# Nanobody substitutions against an HPt domain-containing protein

Target, an HPt domain-containing protein from unclassified Verrucomicrobiota: METPDRLSQEKPAVDAAAIERLREIGDGDVAFLKDVFSAFETDTAKRLVAMRETLTAGDFTGLKRAAHTVKGSGLNVGASNLAASCLQLEQLAGSGKLEGAAELIARIEEEFKRVVAELSGFAQG

Starting nanobody (both chains are numbered sequentially): QVQLVESGGGLVQPGRSLRLSCAASGYFLDVLLTAWYRQAPGKQRELVASIFSNGITRYADSVKGRFTISRDNGKNTVYLQMNSLKPEDTAVYYCNVGLLEYWGQGTQVTVSS

Folding the sequences together gives this model.
């Protein structure tokens, strides 16, 4: 059984260096940073719903686009694990084979929750 | 591969307008944040305008009220409308996505009488 501190330090969902780049882009304006986080959270939540809908519809092009978009947004906030799972889904959708797509989407949804929780900590600054 | 191509720069007189375009391939501009930066000779590159995926826009104080950023998702293109241009707006203007990761080659804007 691992302590909570070890788990949080070993595998952060968000790379702090990416957040520092966001602070520099916003010239230290906390409102800019909060707008980035709000846009990420709202947009990604919508895209996750789209992943589920396009998968059910057999819409490979739509699924690939949703995965690609969340990959890009994830990299922007330093969420490399989220982005890596989205890359896998993007590649799977691009191949026209959807076996395992639901499991990837579930992994993406869970990682998104971890990312959102960590982003809230950076906004407390 | 991600490619950004800026266009629309040129030499104009003070008070005139220009519209810059940034066309993207290999990257969808309806992601989190797209921005215009500029760099004048001997100065650091500075953020001019940004547009978020949810439509929020932000501007440097020096350009507020004169510049407007917009996005056409159907053309995968972002624009910078620059009105009431001043000599101090002279710079190379760059399109940026991926939070400083992907850059275009830049387009020169020169405002001179």
């Amino acid at each position: 059984m691992e302590t909570p501190d070890r788990l949080s330090q070993e595998k952060p969902a968000v790379d702090a260096a990416a957040i520092e780049r966001l602070r520099e882009i916003g010239d230290g304006d906390v409102a800019f940073l909060k707008d980035v986080f709000s846009a990420f959270e709202t947009d990604t939540a919508k895209r996750l719903v789209a992943m589920r809908e396009t998968l059910t519809a057999g819409d490979f092009t739509g699924l690939k686009r949703a995965a690609h978009t969340v990959k890009g947004s994830g990299l922007n906030v330093g969420a490399s694990n989220l982005a890596a799972s989205c890359l896998q889904l993007e590649q799977l959708a691009g191949s026209g084979k959807l076996e395992g797509a639901a499991e990837l989407i579930a992994r993406i949804e869970e990682e998104f929750k971890r990312v959102v929780a960590e982003l809230s900590g950076f906004a407390q600054g | 591969q991600v490619q950004l191509v800026e266009s629309g720069g040129g030499l104009v007189q003070p008070g005139r307008s220009l519209r810059l375009s940034c066309a993207a391939s290999g990257y969808f501009l309806d992601v989190l944040l797209t921005a215009w930066y500029r760099q004048a000779p001997g100065k650091q590159r500075e953020l001019v305008a940004s547009i978020f995926s949810n439509g929020i826009t932000r501007y440097a104080d020096s350009v507020k009220g004169r510049f407007t950023i917009s996005r056409d998702n159907g053309k995968n293109t972002v624009y910078l409308q620059m009105n009431s241009l001043k000599p101090e707006d002279t710079a190379v203007y760059y399109c940026n996505v991926g939070l400083l990761e992907y850059w275009g080659q830049g387009t020169q804007v020169t405002v001179s009488s």

All structures and binding outcomes here are computed predictions, not measurements.

## Step 1: F52L

With F52L in CDR2, the nanobody is predicted to bind better than the starting design. Phe52 lies against target Phe32, Asp35, Val36 and Ala39, while the smaller leucine keeps to Asp35 and Val36. Binder Arg58 trades its salt bridge to target Asp35 for a backbone hydrogen bond to Gly26, and binder Leu99 exchanges target Ile25 for Ala18. Leucine may let the loop settle more comfortably. This variant becomes the reference, the best design so far and the basis for further substitutions.

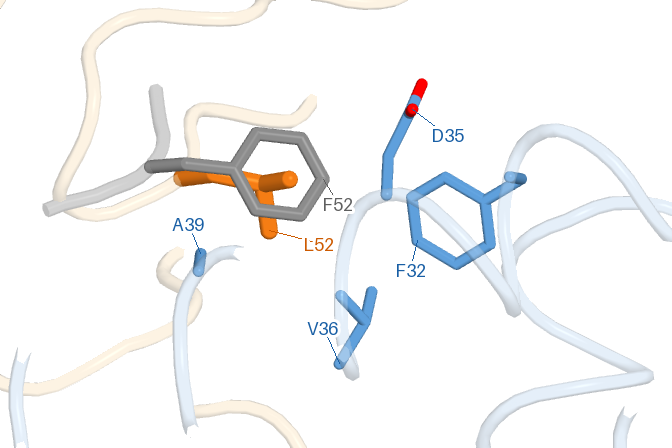
F52L beside target Phe32, Asp35, Val36 and Ala39, with the old side chain gray, the new one orange and target residues blue. Dashes in these pictures mark polar contacts in a single prediction; some don't hold up in repeat predictions, and the text doesn't count them.

## Step 2: S53K

The CDR2 substitution S53K is predicted to bind worse than the reference. Serine hydrogen-bonds to target Asp43. Lysine forms a salt bridge there instead, but also brings its positive charge close to target Arg47, and that repulsion may outweigh the gain. Ser53 stays.

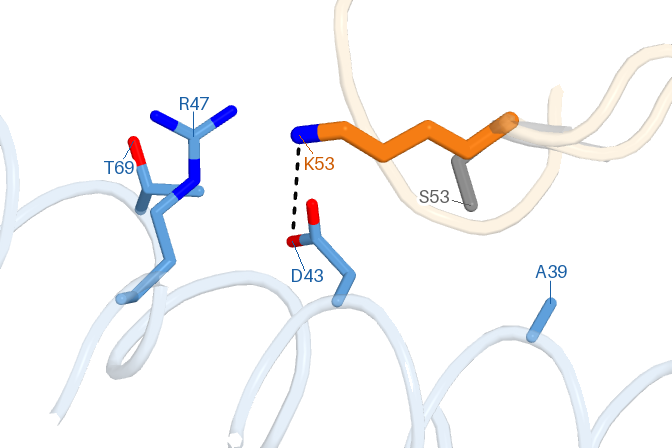
S53K with target Ala39, Asp43, Arg47 and Thr69.

## Step 3: L32F, L52R, N54D

Combining L32F in CDR1 with L52R and N54D in CDR2 gives a variant predicted to bind far worse. It has no reliable placement on the target. In the reference, binder Leu32 nestles among target Val36, Ala39, Phe40, Ser73 and Asn76, Leu52 meets Asp35 and Val36, and Asn54 meets Ala39. Extra bulk and new charges could disrupt this largely nonpolar patch, but their effects cannot be separated. None is kept.

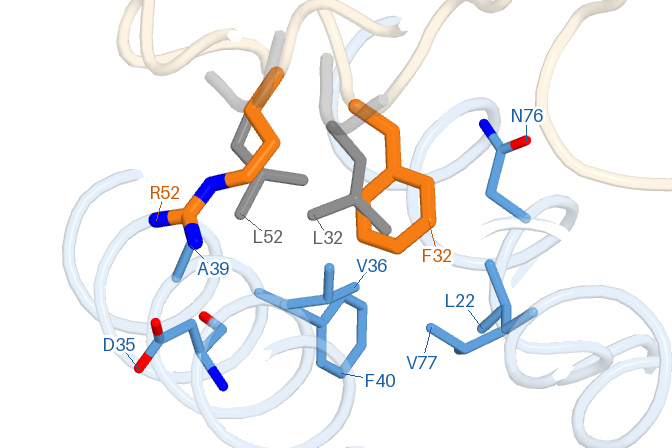
L32F and L52R with target residues including Asp35, Val36, Phe40 and Asn76.

## Step 4: N54Y

N54Y, in CDR2, is predicted to bind worse. Asparagine rests against target Ala39, whereas tyrosine reaches Asp43 and hydrogen-bonds to it. Meanwhile, binder Leu32 loses target Val36 and Asn76, and binder Phe28 loses Arg65. Accommodating the large ring appears to loosen CDR1, so the reference keeps Asn54.

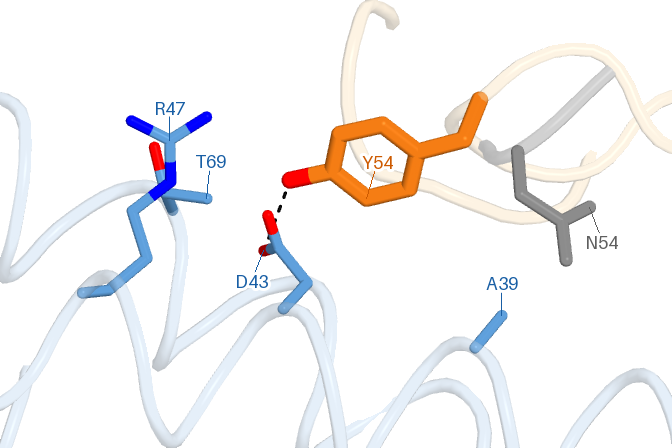
N54Y with target Ala39, Asp43, Arg47 and Thr69.

## Step 5: D30W, L52A, S53R

A variant carrying D30W in CDR1 and L52A and S53R in CDR2 is predicted to bind far worse. Its position on the target is uncertain. The substitutions remove the acid that pairs with target Arg65, shorten the side chain covering target Asp35 and Val36, and replace the serine bonded to target Asp43 with a long cation. Any of these might contribute, and the reference is unchanged.

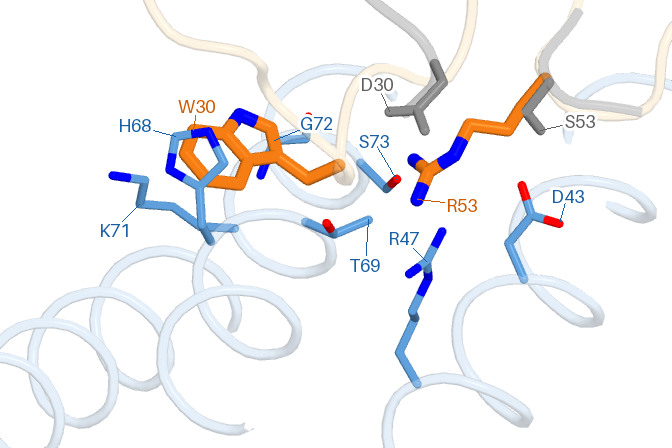
D30W and S53R, with the variant laid onto the earlier design's pose, near target Asp43, Arg47, His68 and Thr69.

## Step 6: L52Y, R58D, G98L

L52Y and R58D in CDR2, together with G98L in CDR3, are predicted to make binding far worse. No dependable binding geometry emerges. In the reference, Arg58 contacts target Gly26 and Phe32 and forms a salt bridge with Asp29, which an aspartate could repel. Tyrosine adds bulk beside target Asp35 and Val36, and leucine fills out a glycine that only grazes target Asn76. The cause remains unresolved, and the set is dropped.

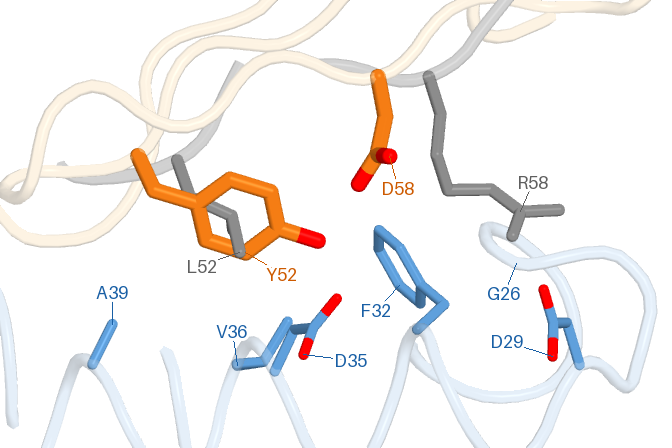
L52Y and R58D with target residues including Gly26, Asp29, Phe32 and Asp35.

## Step 7: S53I

With S53I in CDR2, the design is predicted to bind better. Isoleucine gives up serine's hydrogen bond to target Asp43 and lies against that residue instead. Set beside step 2, this suggests that the site rewards surface contact from an uncharged side chain, which avoids repelling target Arg47. The variant becomes the reference.

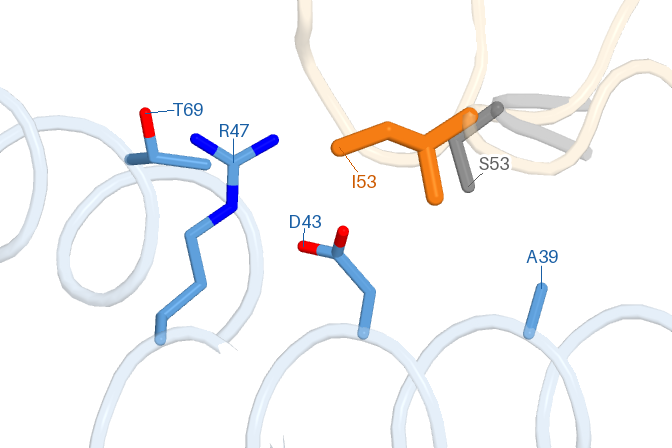
S53I with target Ala39, Asp43, Arg47 and Thr69.

## Step 8: L32M

The CDR1 variant L32M is predicted to bind worse. Methionine retains leucine's contacts with target Val36, Phe40, Ser73 and Asn76 but loses Ala39. Both side chains are hydrophobic and similar in size, so leucine's branched, less flexible shape probably fits this pocket more closely. Leu32 remains.

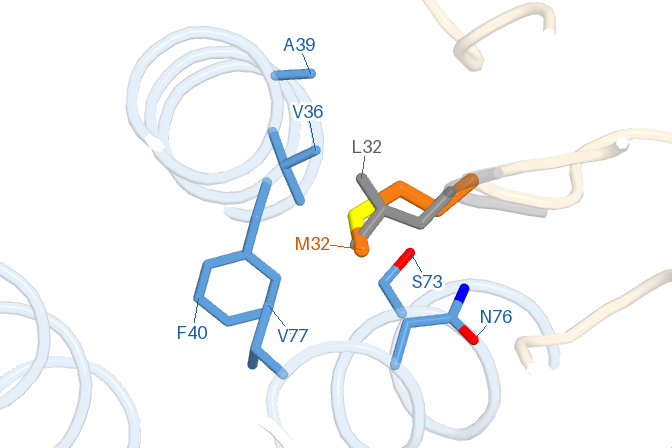
L32M among target Val36, Ala39, Phe40, Ser73, Asn76 and Val77.

## Step 9: Y27I

Predicted binding is worse with Y27I in CDR1. Tyrosine lies against target His68, while isoleucine finds no lasting partner, and the nanobody moves on the target. Binder Val31 picks up target Gly72 and Asn76, and binder Leu100 picks up Glu24. However, binder Phe28 loses Arg65, and Leu32 loses Val36 and Ala39. The aromatic ring may help hold CDR1 in place, and it is retained.

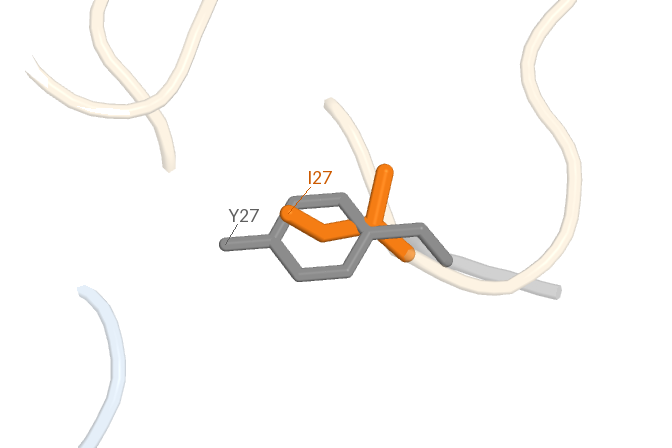
Y27I, with the old binder laid onto the new pose and no target residue close enough to draw.

## Step 10: L32A

L32A, in CDR1, is predicted to bind far worse. Where leucine fills the space among target Val36, Ala39, Phe40, Ser73 and Asn76, alanine merely brushes Asn76. A methyl group likely leaves the pocket mostly empty, forfeiting the benefit of burying nonpolar surface. The reference stands.

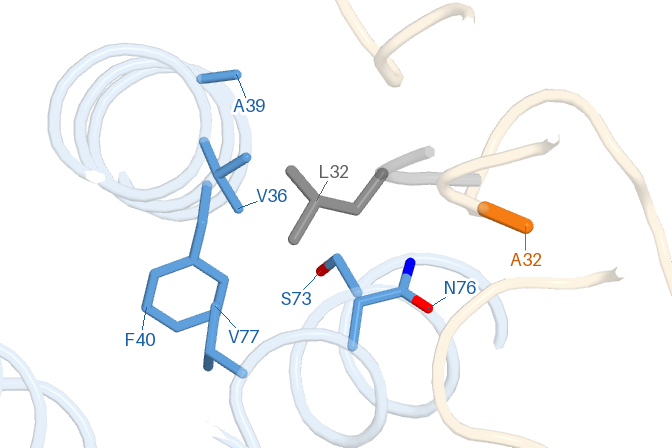
L32A among target Val36, Ala39, Phe40, Ser73, Asn76 and Val77.

## Step 11: N54R

Introducing N54R in CDR2 yields a design predicted to bind far worse. Arginine keeps asparagine's contact with target Ala39 and adds Thr42, so the contacts do not explain the drop. Together with N54Y, the result hints that large side chains suit this position poorly. Asn54 stays.

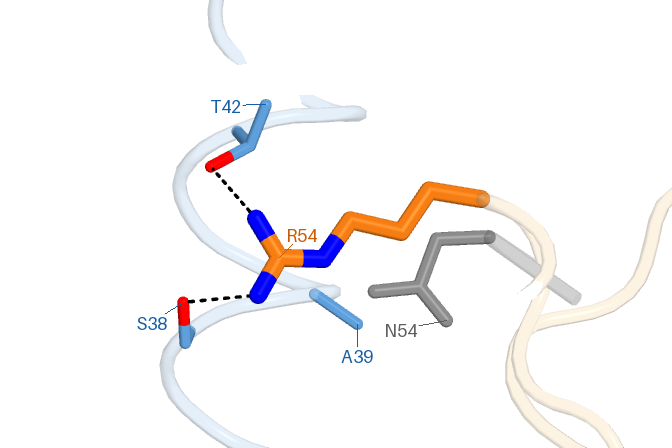
N54R with target Ser38, Ala39 and Thr42.

## Step 12: D30N, L99A, E101M

With D30N in CDR1 and L99A and E101M in CDR3, the nanobody is predicted to bind about as well as the reference. Asn30 lacks the salt bridge to target Arg65 and only skims Arg47 and Thr69. Ala99 replaces leucine's contacts with target Leu22 and Asn76 with a backbone hydrogen bond to Asn76, and binder Leu100 gains target Ile25. Neither residue at binder position 101 holds a consistent contact. Losses and gains may cancel, or each may be small. The set is not carried forward.

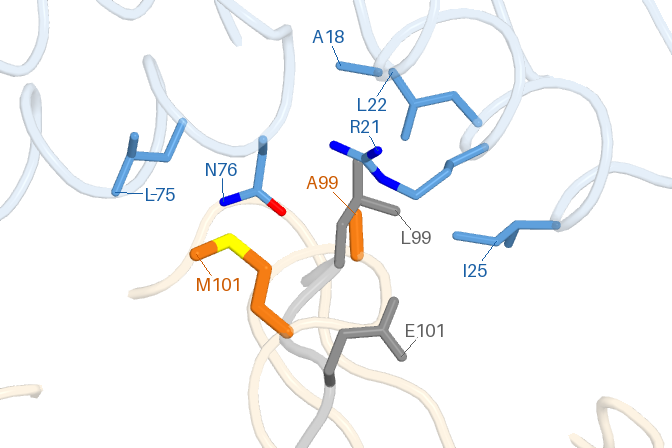
L99A and E101M with target residues including Arg21, Leu22, Ile25 and Asn76.

## Step 13: R58V

The design with R58V in CDR2 is predicted to bind worse. Valine still touches target Phe32 but cannot replace arginine's salt bridge to the target's loop residue Asp29. With the nonpolar contact preserved, the missing charge pair is the likely cost. Arg58 is kept.

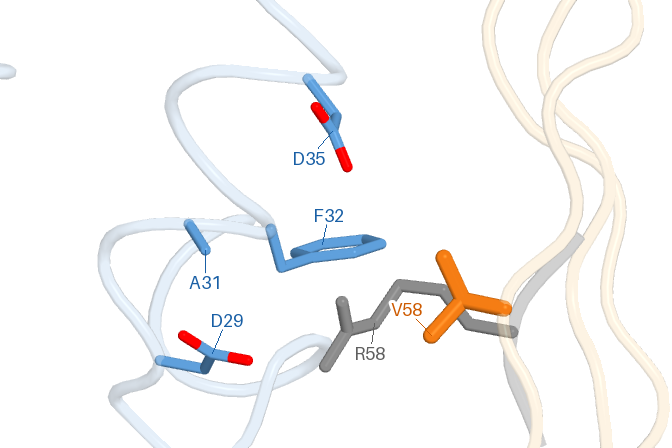
R58V with target Asp29, Ala31, Phe32 and Asp35.

## Step 14: L32Y

L32Y in CDR1 is predicted to bind far worse. Tyrosine leaves leucine's pocket around target Val36 and Phe40 and lies against Gly72 as the nanobody repositions. Binder Val31 gains a backbone hydrogen bond to target Asn76, and binder Leu52 reaches target Phe32, evidently without compensating. The ring seems too large for the pocket, so Leu32 remains.

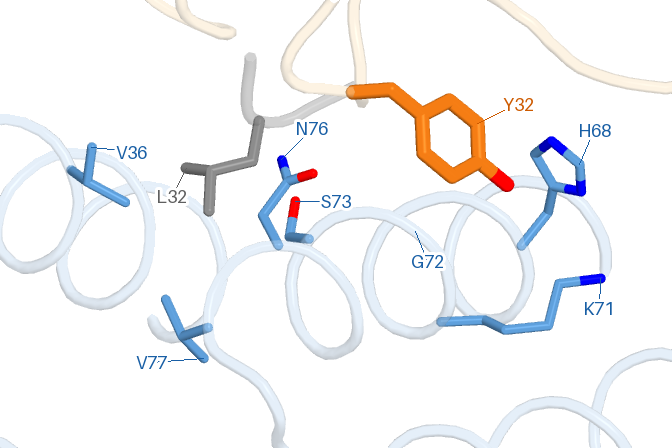
L32Y with target residues including Val36, His68, Gly72, Ser73 and Asn76.

## Step 15: L52V

For L52V in CDR2, the prediction is worse binding. In the current reference, leucine spans target Asp35, Val36 and Ala39, whereas valine touches only Phe32. Binder Val31 gains target Gly72, and the backbone of binder Leu32 hydrogen-bonds to Ser73. Since leucine also outperforms phenylalanine, an intermediate size appears to fit here. The reference keeps Leu52.

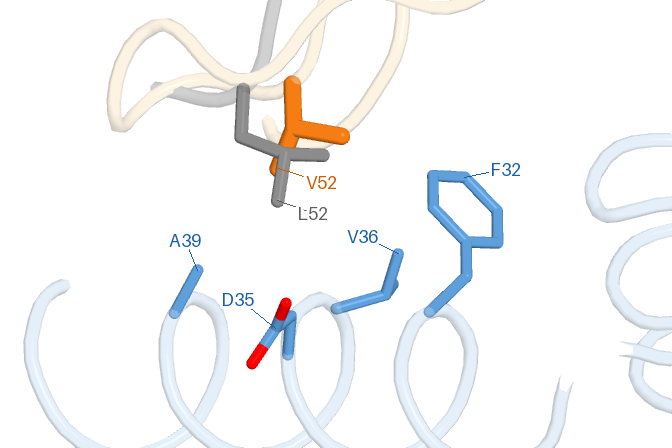
L52V with target Phe32, Asp35, Val36 and Ala39.

## Step 16: Y27E, L32E, I56L

Together, Y27E and L32E in CDR1 and I56L in CDR2 are predicted to make binding far worse. Glu27 loses tyrosine's contact with target His68, Glu32 retains only a glancing touch on target Asn76, and binder Phe28 loses Arg65. Leu56 meets target Asp35 just as isoleucine does. A carboxylate is costly to bury in a nonpolar pocket, and earlier steps also cast suspicion on the CDR1 changes, though neither is isolated here. All three are discarded.

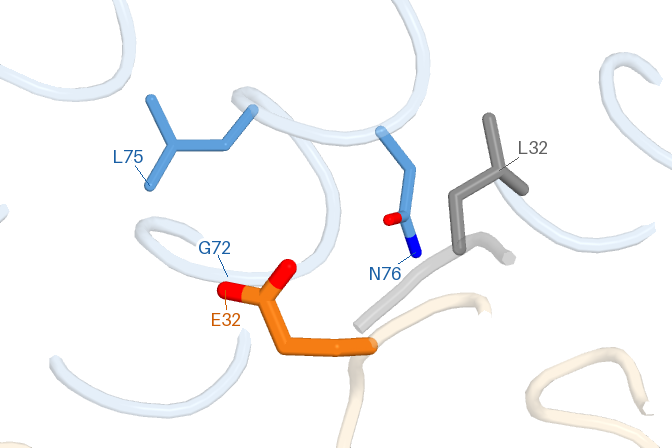
L32E, with the old binder laid onto the new pose, near target Gly72, Leu75 and Asn76.

## Step 17: F28W, G98R, L99E

The combination of F28W in CDR1 with G98R and L99E in CDR3 is predicted to bind better. Tryptophan keeps phenylalanine's contacts with target Arg65 and His68, extends to Lys64, and adds a backbone hydrogen bond with His68. Where glycine scarcely reaches target Asn76, Arg98 lies against both Asn76 and Ile25, although it approaches the like-charged Arg21. Glu99 gives up leucine's contact with target Leu22, meets Gly72 and Leu75, and hydrogen-bonds to Asn76. Broader coverage may explain the gain, but no single substitution can be credited. This variant becomes the reference.

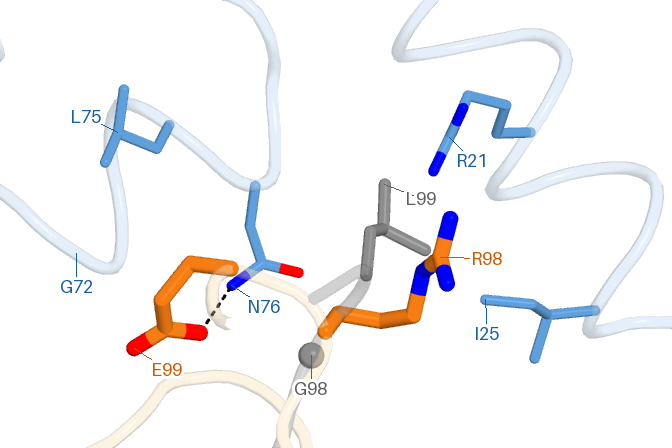
L99E and G98R, with the old binder laid onto the new pose, near target Arg21, Ile25, Gly72, Leu75 and Asn76.

## The resulting design

The step 17 design is the best overall, carrying F28W, F52L, S53I, G98R and L99E. It is predicted to bind far better than the starting nanobody, and its interface is modelled with confidence.

Final sequence: QVQLVESGGGLVQPGRSLRLSCAASGYWLDVLLTAWYRQAPGKQRELVASILINGITRYADSVKGRFTISRDNGKNTVYLQMNSLKPEDTAVYYCNVRELEYWGQGTQVTVSS

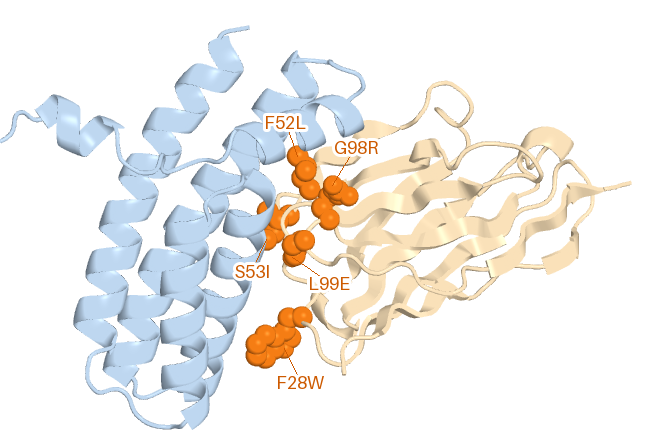
The final complex, with the target pale blue, the binder pale orange and the side chains that differ from the start as orange spheres.

## What the target wants from a binder

The predictions favor a medium-sized, branched hydrophobic side chain in the pocket formed by target Val36, Ala39, Phe40, Ser73 and Asn76. Binder Leu32 fills that role: methionine is predicted to bind worse, and alanine and tyrosine far worse. Beside it, leucine at binder position 52 covers target Asp35, Val36 and Ala39 and is preferred to both phenylalanine and valine.

Around this core, they favor uncharged isoleucine at binder position 53 against target Asp43, compact asparagine at 54 against Ala39, and arginine at 58 to pair with Asp29. Aromatic side chains at binder positions 27 and 28 cover the area around target His68, and binder Arg98 and Glu99 flank target Asn76. Support for Trp28, Arg98 and Glu99 is only collective. Binder Asp30 pairs with target Arg47 and Arg65 in the final model, but its importance is unsettled.

The predictions argue against changing the size or shape of binder Leu32, placing lysine at 53, enlarging 54, or removing the ring at 27 or the charge at 58. A new hydrogen bond or salt bridge offers little when it comes with nearby repulsion or loosens the hydrophobic core.